Designing an antibody Fv against a DUF7344 domain-containing protein

The target was a DUF7344 domain-containing protein from Natrialbaceae: MRRCPIVDRDGVERCTCMVSDVFRLLANDRRRAVVAALEDAENDWRSVDELCKQVGTRTNTSPESAAVELHHIHLPQLEDCGVIEYDAASESVRYYHCELVSKVLTAVETSTTDCRLG

The starting antibody Fv had these chains: VH: QVQLVQSGAEVKKPGSSVKVSCKASGGTFSNPVIHWVRQAPGQGLEWIGRINLSLGITNYNQKFKGRATITADKSTSTAYMELSSLRSEDTAVYYCARYGDPFEGGLDYWGQGTLVTVSS VL: QIQLTQSPSSLSASVGDRVTITCSASSSVSRIYWYQQKPGKAPKAWIYYTSNLQSGVPSRFSGSGSGTDYTLTISSLQPEDFATYYCQQATYTDLTFGGGTKVEIK

Computed backbone of the complex, before any changes:
């Protein structure tokens, strides 16, 4: 089984996720929006309120509604996979780059167009 | 300089409510989360809950759910903690606190504390 | 909710002694914070993410641990170190402190 290792800032391997886990993680539009926002950031962390605004814009939902989903569904799943580290006390997210995640997101962005069905 | 300034000491009777304020001033905060922590005389620290000042979303210690209400006024950067149905064991110093820089430290900024005394 | 149990609840030690304080979690946590508090004052952040010293904290302090068991160690106790020390953890919905360890001069 092929893996996508994620290494933290101390050089310690955080995740040994299988390829199938990465695809399962990215099968959700909201989680893709979260990861896309983190990939676009200039720094390695971002506040949850900033993420909620970006996810809300990308998915046409209110930041408050996005916050509920992030806290209860998306952030825990991303953290379990080692893609993020969540600091609950400050409500801040640190992103850890995974080459497969990045390339899958790029493939989706560059390979999708409006589809005319006639 | 970052400061958290709290409202003054209060004396309350059992069964009443208290509302403590915490105004954030000075400097720039990298995140908008304010925590509330209390400490009874001679006792340890006890987390009450937190509020995200930007989103208005709260989380509470289950022990205080139903009695504690944390709110905020974004325009004045002020958080409030209201505790209802006061008992003598609620006598404590109530602190607000926040992180300075996420991932680079803990709760670096604490208010001066507000003594709430509950006596009959 | 994760409970944090500190041990001992108090200790007496002399200047120059090596002091070790433990913090045990009721279930696995990924990281622990430590705070120092002196009487009449608000707590000060002391150690973050298990082993990182806050700015200005002397190098005689160290933190270690993983899973459920964490320690704070003072290699050579100094007069300014007599205080109460608290451990703390946080989750998505919760934040808990240990009961504290009072370090007193013998």
């Amino acid at each position: 089984m092929r893996r996508c290792p994620i290494v933290d800032r101390d050089g310690v391997e955080r995740c040994t996720c299988m390829v199938s886990d990465v695809f399962r993680l990215l099968a959700n539009d909201r989680r893709r929006a979260v990861v896309a926002a983190l990939e676009d950031a200039e720094n390695d962390w971002r506040s949850v309120d900033e993420l909620c605004k970006q996810v809300g814009t990308r998915t046409n939902t209110s930041p408050e509604s996005a916050a509920v989903e992030l806290h209860h569904i998306h952030l825990p799943q991303l953290e379990d996979c080692g893609v993020i580290e969540y600091d609950a006390a400050s409500e801040s997210v640190r992103y850890y780059h995974c080459e497969l995640v990045s390339k899958v997101l790029t493939a989706v962005e560059t390979s999708t167009t409006d589809c005319r069905l006639g | 300089q970052v400061q958290l300034v709290q409202s003054g000491a209060e004396v309350k009777k059992p069964g009443s409510s208290v509302k403590v304020s915490c105004k954030a001033s000075g400097g720039t905060f990298s995140n908008p989360v304010i925590h509330w922590v209390r400490q009874a005389p001679g006792q340890g620290l006890e987390w009450i809950g937190r509020i995200n000042l930007s989103l208005g979303i709260t989380n509470y210690n289950q022990k205080f759910k139903g009695r504690a209400t944390i709110t905020a006024d974004k325009s004045t950067s002020t958080a409030y903690m209201e505790l209802s149905s006061l008992r003598s064991e609620d006598t404590a110093v109530y602190y607000c606190a926040r992180y300075g820089d996420p991932f680079e430290g803990g709760l670096d900024y604490w208010g001066q504390g507000t003594l709430v005394t509950v006596s009959s | 909710q994760i409970q944090l149990t500190q041990s001992p609840s108090s200790l007496s030690a002399s200047v120059g002694d090596r002091v070790t304080i433990t913090c045990s979690a009721s279930s696995s946590v990924s990281r622990i914070y430590w705070y120092q508090q002196k009487p009449g004052k608000a707590p000060k952040a002391w150690i973050y993410y298990t082993s990182n010293l806050q700015s200005g904290v002397p190098s005689r302090f160290s933190g270690s641990g993983s899973g459920t068991d964490y320690t704070l160690t003072i290699s050579s106790l100094q007069p300014e170190d007599f205080a109460t020390y608290y451990c703390q953890q946080a989750t998505y919905t919760d934040l808990t402190f240990g009961g504290g360890t009072k370090v007193e001069i013998k």

The site combined helices, including target D49, E64, H71, L75 and E79, with two strands and their connecting loop, from E85 to S92. Much of it was acidic, with W45 offering a broad aromatic face. Antibody residues are marked VH or VL and numbered sequentially along each chain; unmarked residues belong to the target. All the structures and binding effects here were computed, and none was measured at the bench.

The first step, P to V at position 102 of VH, was predicted to be harmful. The proline had rested against W45, S90 and S92, and the valine variant could not be placed reliably. Valine branches close to the backbone, which may have suited this loop poorly.

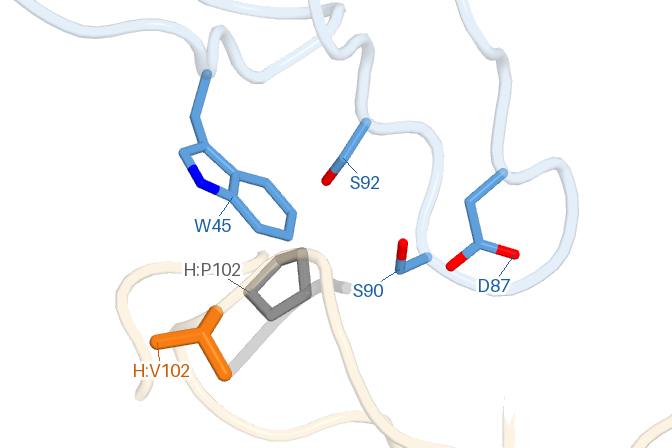
P to V at VH position 102, with the old side chain in gray, the new one in orange, and target W45, D87, S90 and S92 in blue. Here and below, any dashes link polar atoms that lie close in one sampled model; the text goes by what most predictions agree on, which may be fewer bonds.

Next came S to Q at VH position 54 with Y to R at VL position 33, giving a poorer predicted binder. The serine had hydrogen-bonded to D49 and the tyrosine to D87. Both replacements can donate hydrogen bonds too, so reach or geometry may have been the problem, though the new arrangement was uncertain.

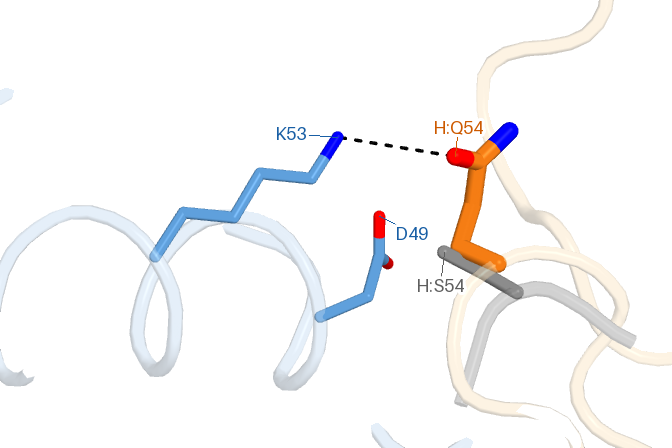
S to Q at VH position 54, beside target D49 and K53.

In the third step, F to Y at VH position 103 was expected to reduce affinity. The phenylalanine had lain against W45, E85, D87, S92, V93 and R94. No dependable structure emerged for tyrosine; perhaps its added hydroxyl lacked room or a partner.

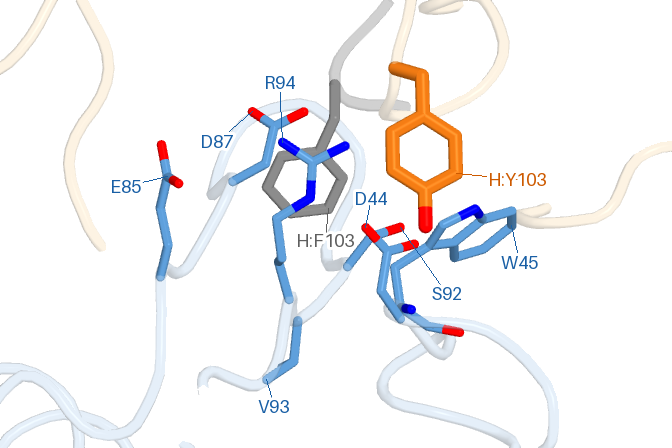
F to Y at VH position 103, laid onto the earlier pose, with target residues including W45, D87 and R94.

Changing V to E at VH position 33 was predicted to be harmful. The valine had touched S90 and E91. Where the glutamate would settle was unclear, but repulsion from E91 was a plausible cause.

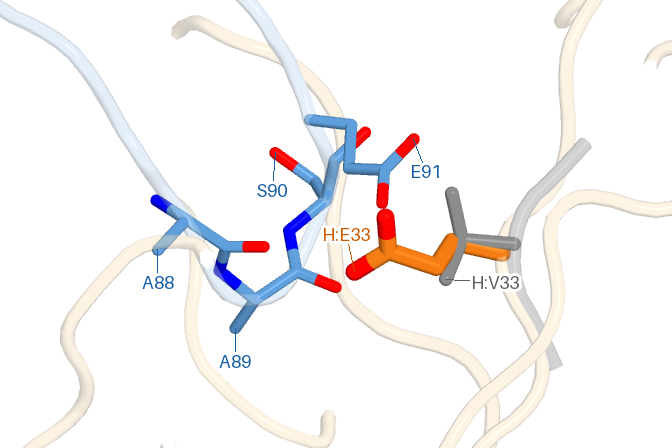
V to E at VH position 33, laid onto the earlier pose, with target A88, A89, S90 and E91.

The fifth step, F to R at VH position 103, made a poorer predicted binder. Arginine might have paired with E85 or D87, but positive R94 also bordered the old ring, and no clear binding mode appeared. Together with the tyrosine result, this suggested a preference for a nonpolar ring.

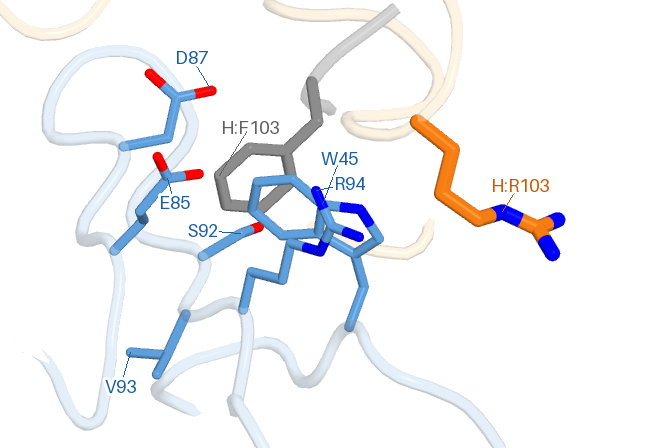
F to R at VH position 103, with target residues including W45, E85, D87 and R94.

The sixth step combined P to R at VH position 32, R to M at VH position 50 and L to M at VL position 95, and was expected to reduce affinity. VH P32 had leaned on D49, VH R50 had formed a salt bridge with E91, and VL L95 had grazed A89. The new contacts were uncertain. Methionine cannot keep that salt bridge, a likely cost, although no substitution was tested alone.

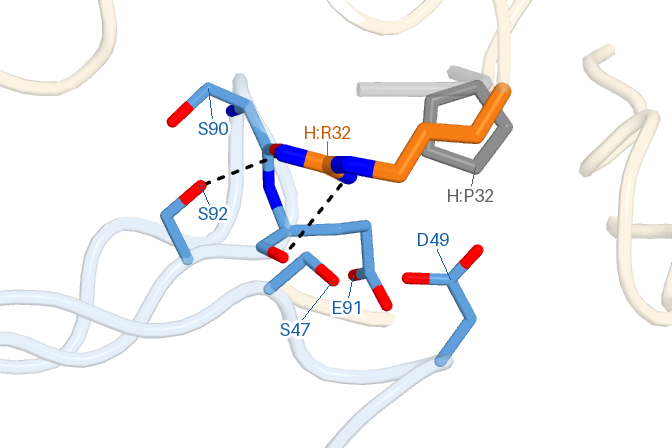
P to R at VH position 32, with target residues including D49, S90 and E91.

Still on the starting design, I to T at VH position 57 and D to N at VH position 101 were together predicted to be helpful. The isoleucine had brushed E64 and A67, whereas the threonine brushed E91. The aspartate had lacked a steady partner, and the asparagine just reached W45. Elsewhere, VH N31 gained hydrogen bonds to S92 and the backbone of S90. Removing a negative charge near an acidic surface may have contributed, but the credit belonged to the pair. This became the best design so far.

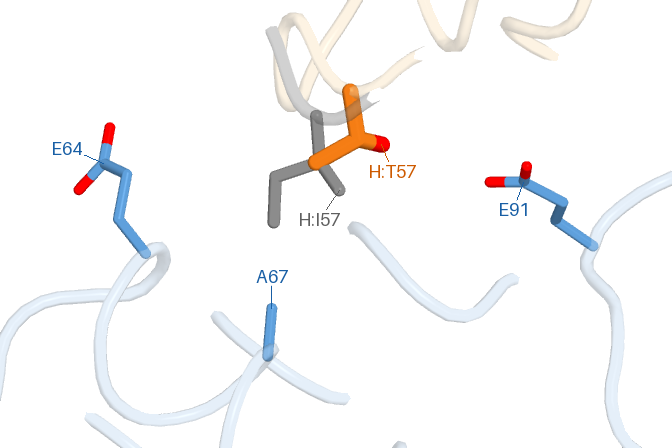
I to T at VH position 57, with target E64, A67 and E91.

The eighth step, E to L at VH position 104 with S to F at VL position 30, gave a far poorer predicted binder. Neither original residue had held a steady contact, and the variant had no reliable placement, so the contacts did not explain the loss.

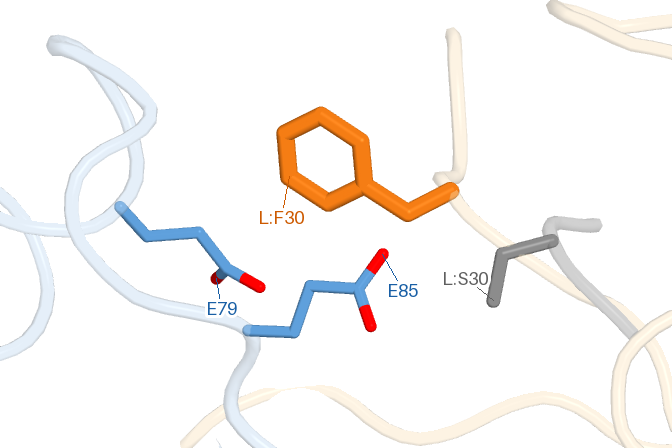
S to F at VL position 30, with target E79 and E85.

On its own, T to D at VL position 93 was expected to enhance affinity, and it joined the best design so far. Neither side chain touched the target consistently at this stage, leaving the gain unexplained.

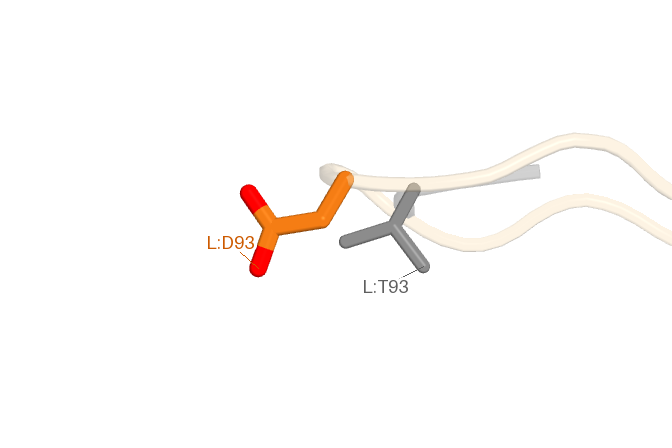
T to D at VL position 93, with no target residue near enough to draw.

The tenth step paired N to K at VH position 52 with Y to K at VL position 49 and was predicted to be very harmful. The asparagine had hydrogen-bonded to E91, and the tyrosine had sat against R9 and E85. The lysine variant could not be positioned with confidence. Apparently, positive charge near acidic residues was no substitute for those particular contacts.

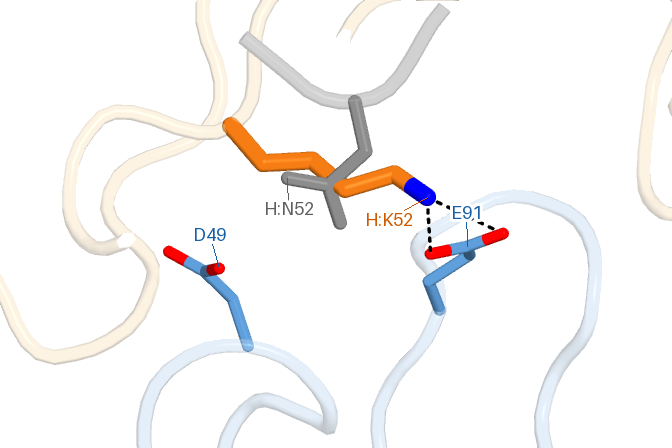
N to K at VH position 52, with target D49 and E91.

Then S to N at VH position 30 and E to D at VH position 104 were predicted to be harmless, with no clear benefit, and were not kept. The asparagine skimmed W45 as the serine had, while the shorter acid lost a faint touch on R94. Such marginal contacts seemed to tolerate conservative substitutions.

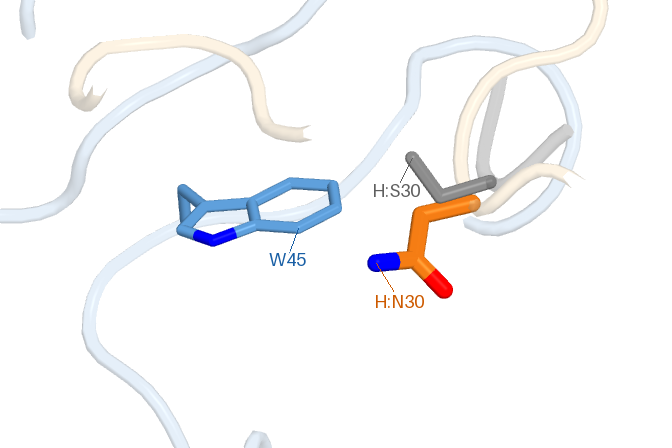
S to N at VH position 30, beside target W45.

The twelfth step made N to H at VH position 31, P to M at VH position 102 and N to E at VL position 52, leaving expected affinity about the same. The histidine lost the asparagine's contact with S90. The methionine kept W45 and S92 and traded S90 for S47. The glutamate, at a previously uninvolved position, came near the like-charged D10, while VL Y92 gained contacts with L75 and P76. Gains and losses may have cancelled, and unbranched methionine may have fitted where valine had not. None was carried forward.

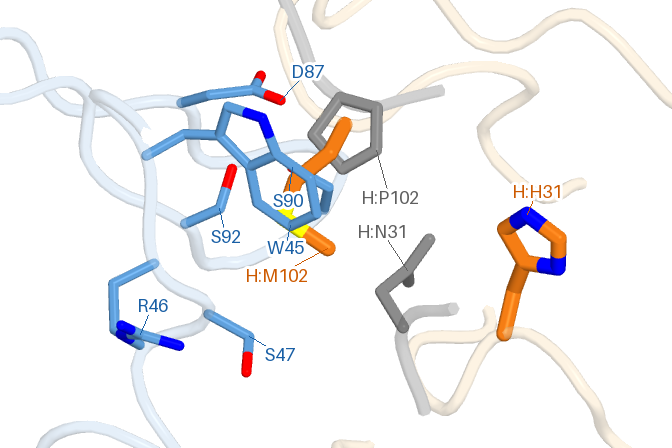
P to M at VH position 102 and N to H at VH position 31, with target residues including W45, S47, S90 and S92.

The next combination, N to P at VH position 101, L to Q at VH position 107 and T to D at VL position 91, produced a better predicted binder. The proline lightly touched S90 and S92, where the asparagine had by then had no steady contact. VH position 107 stayed off the target, and VL position 91 still just reached A88.

The larger shifts were elsewhere. VL Y92 gained a hydrogen bond from its backbone to H71 and another to the backbone of L75. VH P102 exchanged S92 for D87, VH F103 left D87, and VH Y99 left S90. Proline may have stiffened the loop and adjusted the fit, but its effect was not isolated. All three substitutions entered the best design so far.

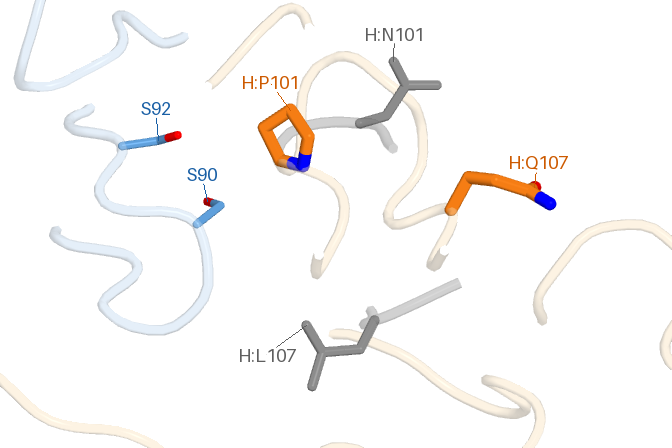
N to P at VH position 101 and L to Q at VH position 107, with the old binder laid onto the new pose beside target S90 and S92.

Changing Q to F at VH position 107 was predicted to be harmless but no improvement, so glutamine stayed. Neither residue engaged the target steadily. Other contacts shuffled: VH P102 moved from D87 to S90 and S92, VH F103 reached Y86, VH P32 left D49, and VL Y92 lost its hydrogen bond to H71.

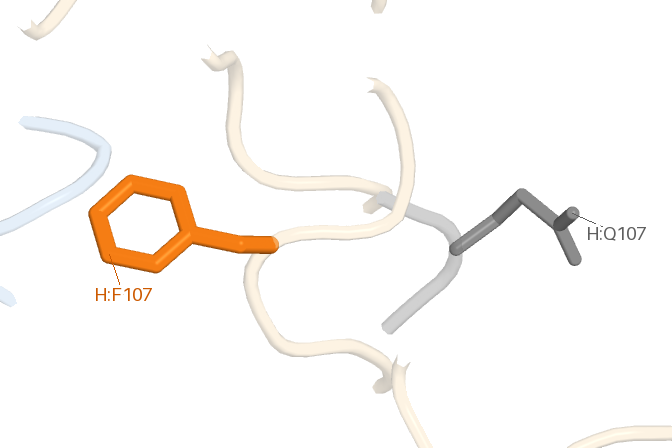
Q to F at VH position 107, with the old binder laid onto the new pose and no target residue near enough to draw.

The fifteenth step changed N to F at position 31, L to E at position 55 and Y to F at position 99, all in VH, and was expected to reduce affinity sharply. The asparagine had touched S90, the tyrosine A89, and the leucine D49, C52, P63 and A67. No trustworthy structure resulted. An acid beside D49, in an otherwise largely nonpolar patch, was a reasonable suspect, though the other substitutions could have contributed.

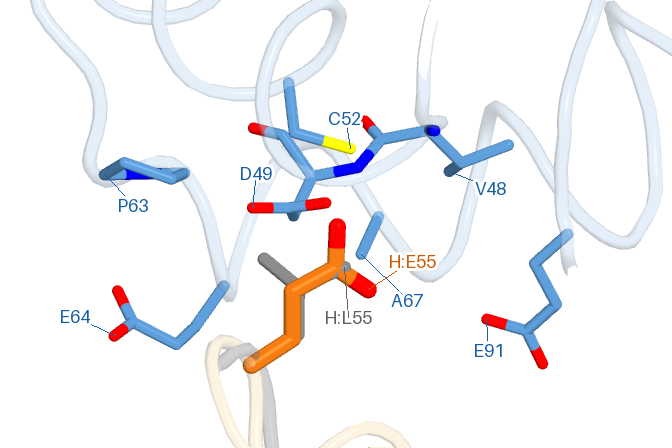
L to E at VH position 55, laid onto the earlier pose, with target residues including D49, C52, P63 and A67.

The best design overall came from the thirteenth step: VH: QVQLVQSGAEVKKPGSSVKVSCKASGGTFSNPVIHWVRQAPGQGLEWIGRINLSLGTTNYNQKFKGRATITADKSTSTAYMELSSLRSEDTAVYYCARYGPPFEGGQDYWGQGTLVTVSS VL: QIQLTQSPSSLSASVGDRVTITCSASSSVSRIYWYQQKPGKAPKAWIYYTSNLQSGVPSRFSGSGSGTDYTLTISSLQPEDFATYYCQQADYDDLTFGGGTKVEIK

It carried VH T57, P101 and Q107 with VL D91 and D93, and was a far better predicted binder than the start. Its interface, modelled with moderate confidence, included a hydrogen bond from VL D93 to H71 and a salt bridge from framework residue VH K74 to E64.

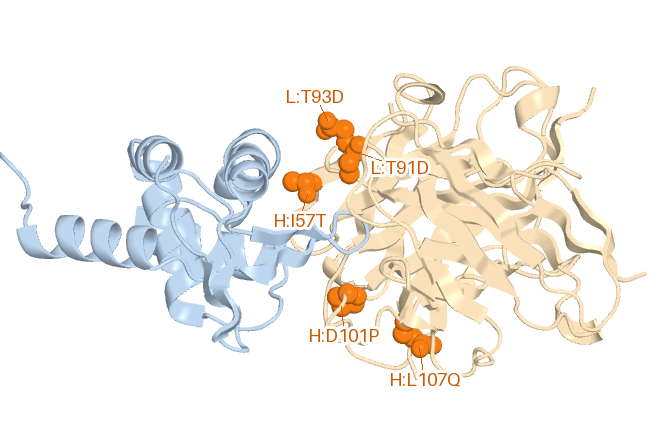
The whole final complex, with the target in pale blue, the binder in pale orange and side chains that differ from the start as orange spheres.

So what did this target want? The predictions favored well-placed partners for its acids: positive VH R50 and neutral VH N52 at E91, small polar VH S54 at D49, and the tyrosines VL Y33 at D87 and VL Y92 at E79. VH H35 and VL R31 hydrogen-bonded to the target's backbone. Packing came from nonpolar VH V33 at S90 and E91, VH L55 around C52 and A67, VH P102 and F103 on W45, and the ring of VL Y92 around L75 and P76.

The predictions argued against an acid at VH position 33, valine at VH position 102, and tyrosine or arginine at VH position 103. Less directly, from combined substitutions, they discouraged an acid at VH position 55 and swapping established polar partners for long basic side chains. They favored keeping the central contacts and varying the positions around them, where every predicted gain arose.